How can a small protein grip a surface that is both charged and oily? This site on a response regulator from Bacteroidota combines a cluster of aspartates, whose charges need water or polar partners, with a stretch of phenylalanine, proline and methionine flanked by lysines. The binder is a helical miniprotein of 90 residues. All structures and shifts in binding described here come from computation, not measurement.

The target: MYRNTTAAKTLNCITDIKLIMDKNRIVLLADDDEDDRFIFQEALADVDPSVVFFSSNNGCEALERLGTRGFSPDIIFMDINMPVMNGIECLKKIKESKNYNKIPVIMYSTSGNDDARQECINLGANGFIQKPFSMMKMRDEIKNAMDSLSE

The starting binder: SLERLRRLYRKLGVAPNFQRFVEELFAELVRQYGAEYQPQIVFVFSQLLKQVRDELRAKGRRISADDISDSVKRDFARRMRAKVAEVLAE

In silico complex, binder last:
Amino acid sequence: MYRNTTAAKTLNCITDIKLIMDKNRIVLLADDDEDDRFIFQEALADVDPSVVFFSSNNGCEALERLGTRGFSPDIIFMDINMPVMNGIECLKKIKESKNYNKIPVIMYSTSGNDDARQECINLGANGFIQKPFSMMKMRDEIKNAMDSLSE
Amino acid sequence: SLERLRRLYRKLGVAPNFQRFVEELFAELVRQYGAEYQPQIVFVFSQLLKQVRDELRAKGRRISADDISDSVKRDFARRMRAKVAEVLAE
């Protein structure tokens, strides 16, 4: 079905995004550190190259993206220490929302502090990853989280 | 590798005397394990520097302070040596 107007170009852009999102798993990472986002994306691509990856620099950007029509990630990885809106604040807002509270949120932090981990679980986080010191462990953690989506 | 680590210092604002300490330790570990392991060693440095920054912030201190104590440097070195050994044994 062909379209050749300005509206048709816009519809084709939206349709292309919808087809990608309907066909493949969608991951959103919120993390303010450019290197950590790059490392995560590389590890994710090694685990499942068909995944569609999106990232945000802070909790506010993540919430803004979630509010975008047609965007529905299958899983969110959320760094705790971010400017503007940190990951715990963002987790609370996601889990209090009837629109987003069913999306799995995996917290992703440099610290493995038991108090922070327990707080995140109490707020409804679906998992907690301490940022690993190797790519092999990073891939393992991401694979475990992605595999849990099939349950 | 070393360039990525230097970009990280600048991004984090690591104090010059701590940068020199980190670079000496990096060179030591590269000599010990071999140049082929530089990417893994850099990765460990990157993650540990961020942890130390966060730990200092929690105590109201900055990794950019020009009076970073010898105990912080010794603890960093101990943790680096241990973590590099662990990662490279995988």

Each step makes two changes in the binder and is compared with the baseline, the best design up to that point.

Q: How do Gln47Trp and Glu90Ile look for binding?

A: Very poor; predicted binding falls sharply. In the baseline, Gln47 on helix 3 hydrogen-bonds to the backbone of the target's Pro132 and rests against its Phe133. Glu90, at the binder's tail, hydrogen-bonds to the target's Ser134 and touches its Met136. The variant has no reliable placement, so its contacts are unknown. Isoleucine cannot make the side-chain hydrogen bond, and tryptophan may be too bulky.

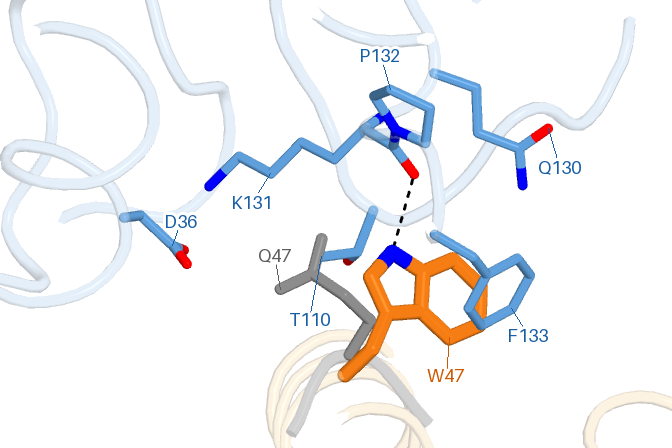
Gln47Trp near the target's Pro132 and Phe133, with the old side chain gray, the new one orange and target residues blue. Dashes in these pictures mark polar contacts in a single prediction; the description keeps to bonds found in a majority of the models.

Q: Suppose Phe43His and Glu90Arg were introduced. What would happen to binding?

A: It would be expected to weaken. Phe43, on helix 3, lies against the target's Ile39, Phe133 and Ser134. Histidine keeps the first two, reaches Met135 and hydrogen-bonds to the Pro132 backbone, while the binder's Gln47 loses its bond there. Arg90 finds no lasting partner. New salt bridges from the binder's Arg4 and Arg7 to the target's Asp36 and Asp35 apparently cannot offset a more polar ring and a detached tail.

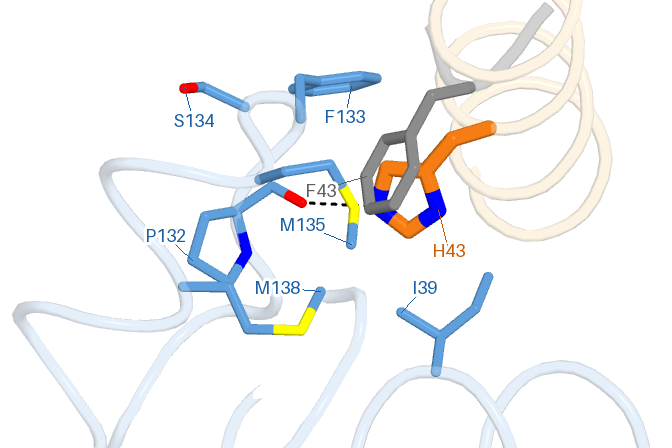
Phe43His beside the target's Ile39, Pro132, Phe133 and Met135.

Q: Should Phe43Trp with Val44Phe be considered a gain-of-binding variant?

A: No, it is predicted to lose heavily. The original neighbors both touch the target's Phe133, and enlarging them together leaves no trustworthy model of the complex. Crowding is a plausible cause, though either ring could be responsible.

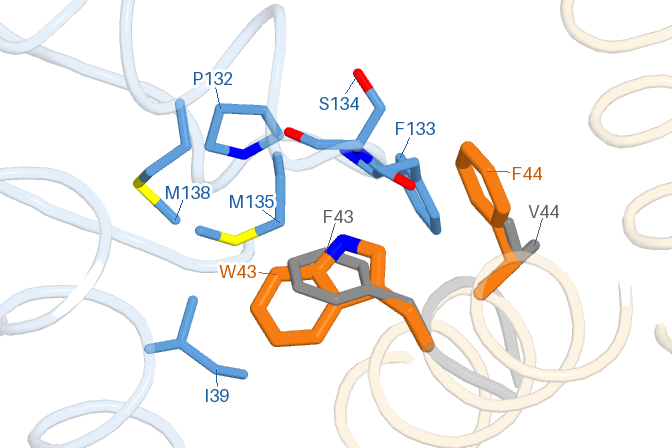
Phe43Trp and Val44Phe overlaid on the earlier design's pose, near the target's Ile39 and Phe133.

Q: How does binding look with Gln47His and Lys50His?

A: Much weaker, by prediction. Lys50, on helix 3, forms salt bridges with the target's Asp33 and Asp36. Histidine is shorter and mostly neutral, so it is unlikely to replace them, and Gln47's backbone bond is also at risk. This remains inference, since the variant's position is uncertain.

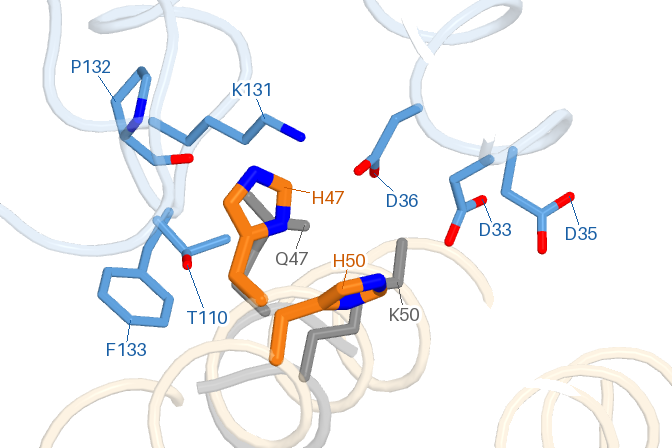
Gln47His and Lys50His near the target's Asp33, Asp36 and Pro132.

Q: Suppose the binder carried Lys11Ala and Leu48Glu. What would follow?

A: Predicted binding would drop steeply. Lys11, on helix 1, pairs with the target's Asp33, and Leu48, on helix 3, leans on its Phe133. No dependable binding arrangement emerges. Alanine removes a complementary charge, while glutamate puts a charge where an oily contact was, and both could be costly.

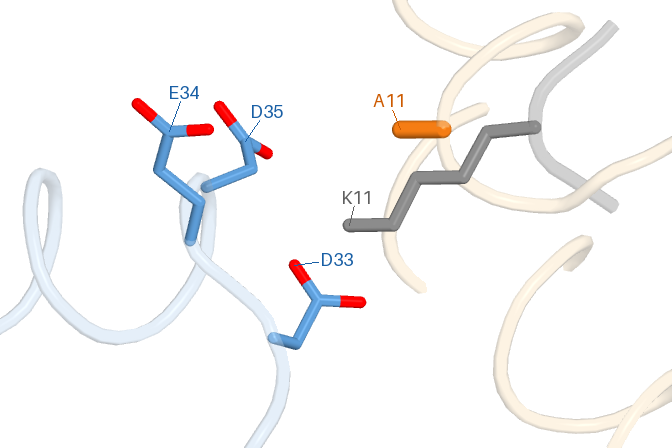
Lys11Ala by the target's Asp33, Glu34 and Asp35.

Q: Do Leu48Ile and Glu90Leu make a gain-of-binding variant?

A: No, the computed loss is large, and again the binder cannot be placed with confidence. Isoleucine stays hydrophobic but branches nearer the backbone, which may alter the fit against the target's Phe133. Leu90 has no polar group to offer the target's Ser134.

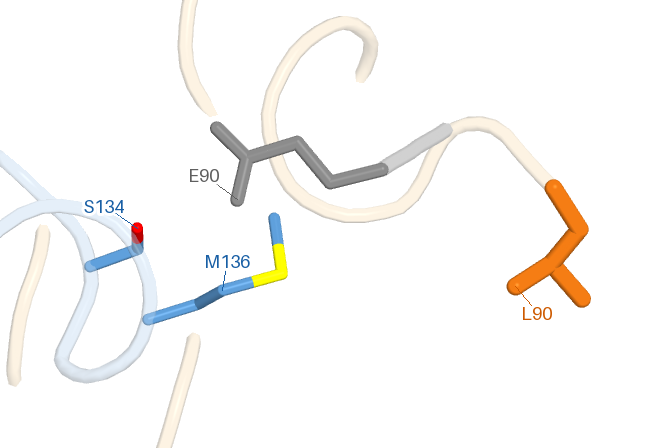
Glu90Leu superimposed on the earlier design's pose, beside the target's Ser134 and Met136.

Q: What is the outlook for Leu48His and Glu90Tyr?

A: Poor; modelled binding deteriorates. His48 only grazes the target's Phe133, where leucine sat firmly. Tyr90 gives up glutamate's contacts with the target's Ser134 and Met136 and finds no stable replacement. Looser contact at either position could explain the decline.

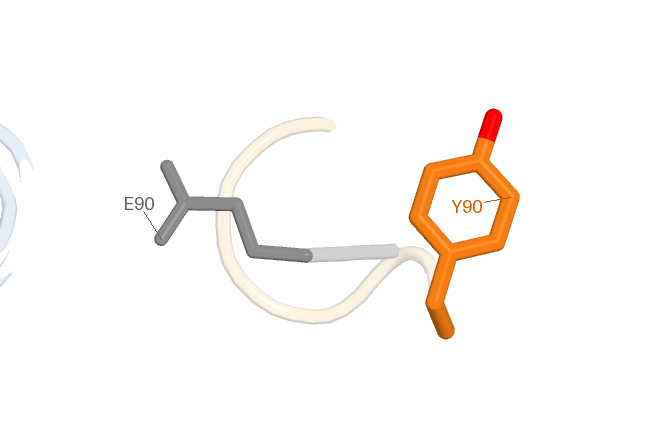
Glu90Tyr with the old binder overlaid on the new pose, where no target residue is near enough to draw.

Q: Suppose Arg4Tyr and Ala85Pro were introduced. How would binding respond?

A: It is predicted to improve, and this design becomes the baseline. Arg4, on helix 1, brushes the target's Asp35 and Ile39, whereas tyrosine brushes only Asp35. Position 85, on helix 4, makes no persistent target contact before or after. The contacts do not explain the gain, and neither change can be credited alone.

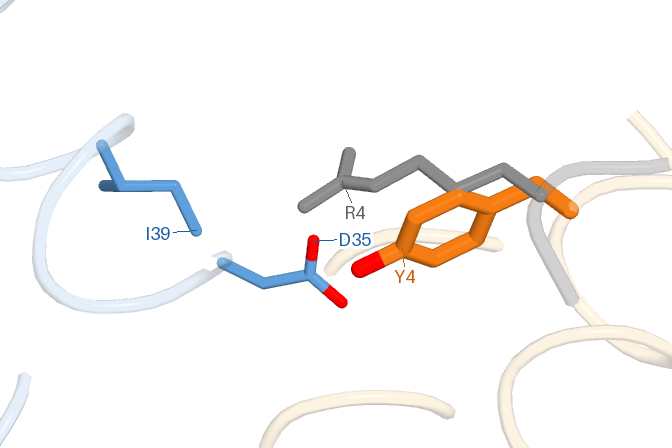
Arg4Tyr near the target's Asp35 and Ile39.

Q: Should Gln47Arg with Lys83Val count as a gain-of-binding variant?

A: Yes, it is predicted to gain binding, and both changes join the baseline. Arg47 keeps glutamine's contacts with the target's Pro132 backbone and Phe133, adds a salt bridge to Asp36, and lies along Lys131 and Pro132. Its long stem and charged tip seem suited to this border between oily and acidic surface. On helix 4, Val83 touches the target's Phe133 as lysine did, but without a charge, and the binder's Gln51 adds contact with that ring. Either change, or both, may supply the benefit.

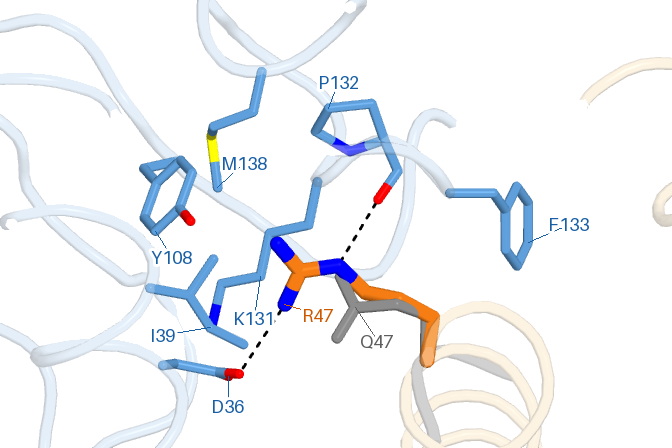
Gln47Arg among the target's Asp36, Lys131, Pro132 and Phe133.

Q: How do Tyr4Asp and Val44Tyr look for binding?

A: Very poor, with a large predicted decline. In the current baseline, Tyr4 rests on the target's Asp35 and hydrogen-bonds to it. Aspartate loses that contact, perhaps through repulsion. Tyr44 still touches the target's Phe133, but the binder's Phe43 and Arg47 lose their packing against the target's Met135 and Pro132, respectively. The larger ring may be displacing its neighbors.

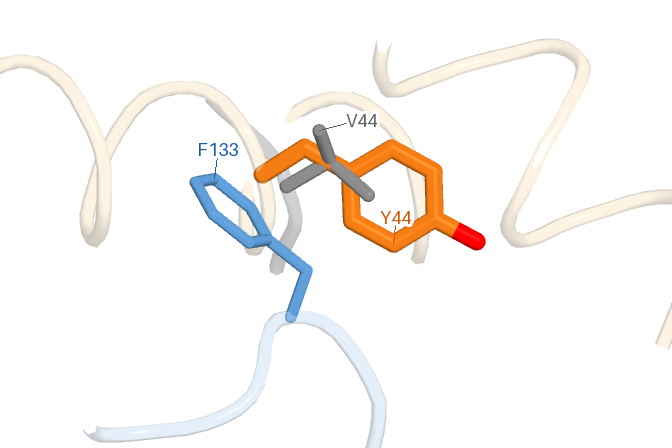
Val44Tyr next to the target's Phe133.

Q: Suppose Phe43Tyr and Val87Thr were introduced. What would happen?

A: Computed binding would weaken greatly. Tyr43 keeps the target's Ile39, Phe133 and Ser134 but loses Met135, which Phe43 reaches in this baseline. On helix 4, Thr87 retains valine's contacts with the target's Phe133 and Ser134. The binder's Arg47 loses its backbone hydrogen bond and sits near the like charge of the target's Lys131. Both changes add a hydroxyl, which may be hard to accommodate in a largely nonpolar contact.

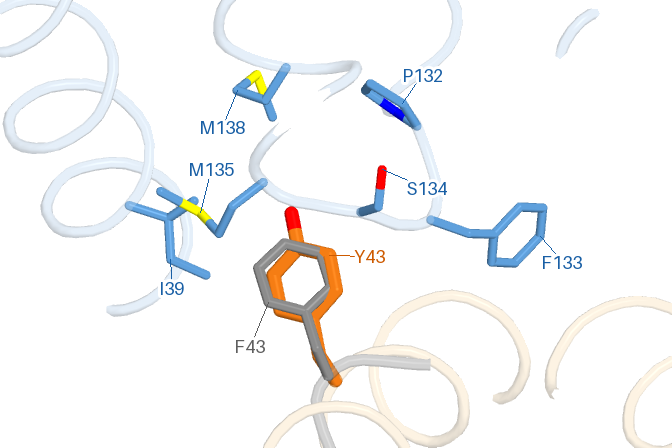
Phe43Tyr beside the target's Ile39, Phe133, Ser134 and Met135.

Q: Is Lys50Leu with Val83Ser a gain-of-binding variant?

A: No, predicted binding suffers badly. Leu50 cannot form salt bridges and hardly reaches the target's Asp33 and Asp36, while the small, polar Ser83 only skims its Phe133. The binder's Val44, Arg47 and Gln51 also lose packing contacts. Its Arg53 picks up the target's Asp33, apparently too little compensation for weakening both the charged and oily parts of the interface.

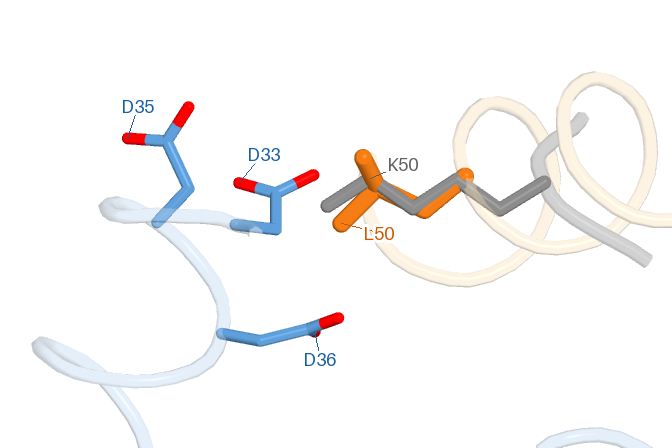
Lys50Leu facing the target's Asp33, Asp35 and Asp36.

Q: How does binding look with Arg47Gln and Glu90Leu?

A: Far weaker in the model. Glutamine keeps the backbone bond to the target's Pro132 and contact with Phe133, but gives up the Asp36 salt bridge and packing along Lys131 and Pro132. In this baseline, Glu90 pairs with the target's Lys137 as well as contacting Ser134 and Met136, and leucine holds none of them. Losing two salt bridges plausibly accounts for much of the drop.

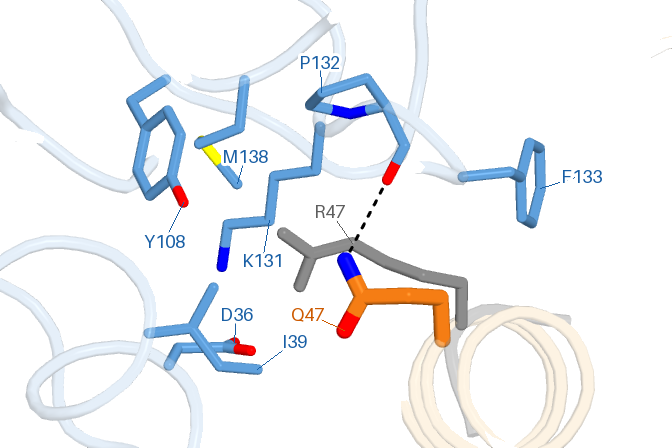
Arg47Gln near the target's Asp36, Lys131, Pro132 and Phe133.

Q: Suppose the binder received Phe43Tyr and Leu48Ile. What then?

A: It is predicted to bind less well. Ile48 preserves contact with the target's Phe133, but Tyr43 again misses its Met135. Once more, the binder's Arg47 loses its bond to the target's Pro132 and lies close to Lys131. The same disturbance in both Tyr43 variants points toward the added hydroxyl, although it is never tested alone.

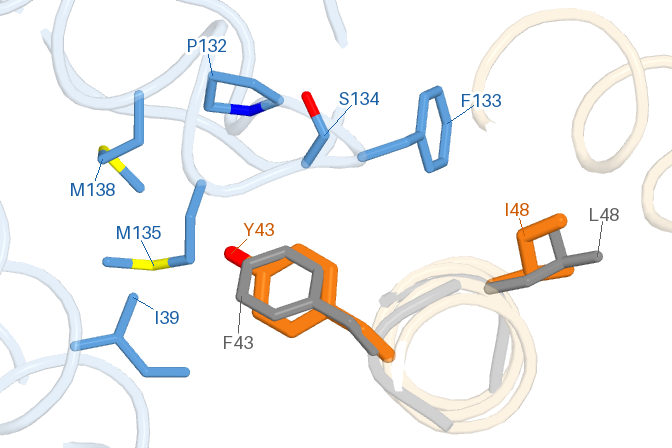
Phe43Tyr and Leu48Ile around the target's Phe133, with its Ile39 and Met135 nearby.

Q: Should Val44Thr with Arg47Tyr be considered a gain-of-binding variant?

A: No, a large loss is expected. Thr44 stays against the target's Phe133 and adds a hydrogen bond to its backbone. Tyr47 hydrogen-bonds to the target's Asp36 and touches Ile39, Lys131 and Phe133, but the salt bridge and the Pro132 contacts disappear. New neutral hydrogen bonds seem a poor exchange, and threonine's polarity may carry its own cost.

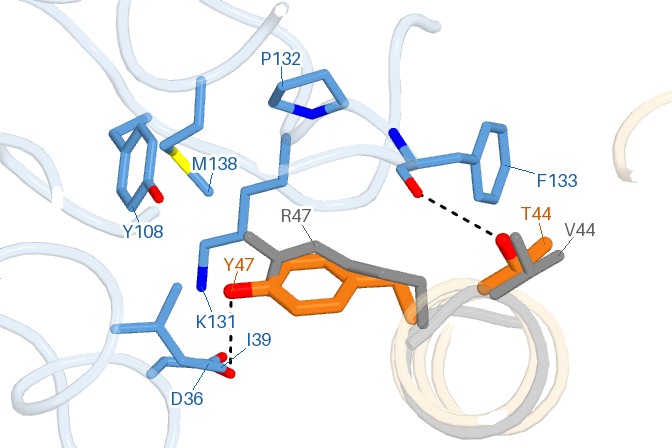
Arg47Tyr and Val44Thr near the target's Asp36, Ile39, Lys131 and Phe133.

The best design overall carries Arg4Tyr, Gln47Arg, Lys83Val and Ala85Pro. It has a confidently modelled interface and is predicted to bind far better than the starting design.

Its sequence: SLEYLRRLYRKLGVAPNFQRFVEELFAELVRQYGAEYQPQIVFVFSRLLKQVRDELRAKGRRISADDISDSVKRDFARRMRAVVPEVLAE

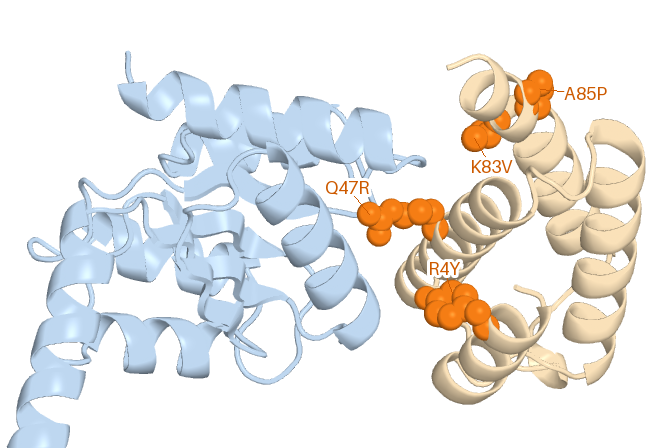
The whole final complex, with the target pale blue, the binder pale orange and side chains that differ from the start as orange spheres.

The predictions favor a close nonpolar fit around the target's Phe133, supplied by the binder's Phe43, Val44, Leu48, Val83 and Val87. Toward the acidic cluster they favor long, positive side chains: binder Lys11 for the target's Asp33 and Asp35, Lys50 for Asp33 and Asp36, and Arg47 for Asp36 and the Pro132 backbone. At the edges, the binder's Tyr4 hydrogen-bonds to the target's Asp35, and an acidic Glu90 suits the target's Ser134 and Lys137. The binder's Gln51 and Asp54 hydrogen-bond to the target's Thr110, but neither is varied.

Because changes come in pairs, lessons about single positions are inferences. Still, the predictions argue against larger rings or polar groups at binder positions 43 and 44, polar replacements at 48, 83 and 87, an acid at 4, and giving up the charges at 11, 47, 50 and 90.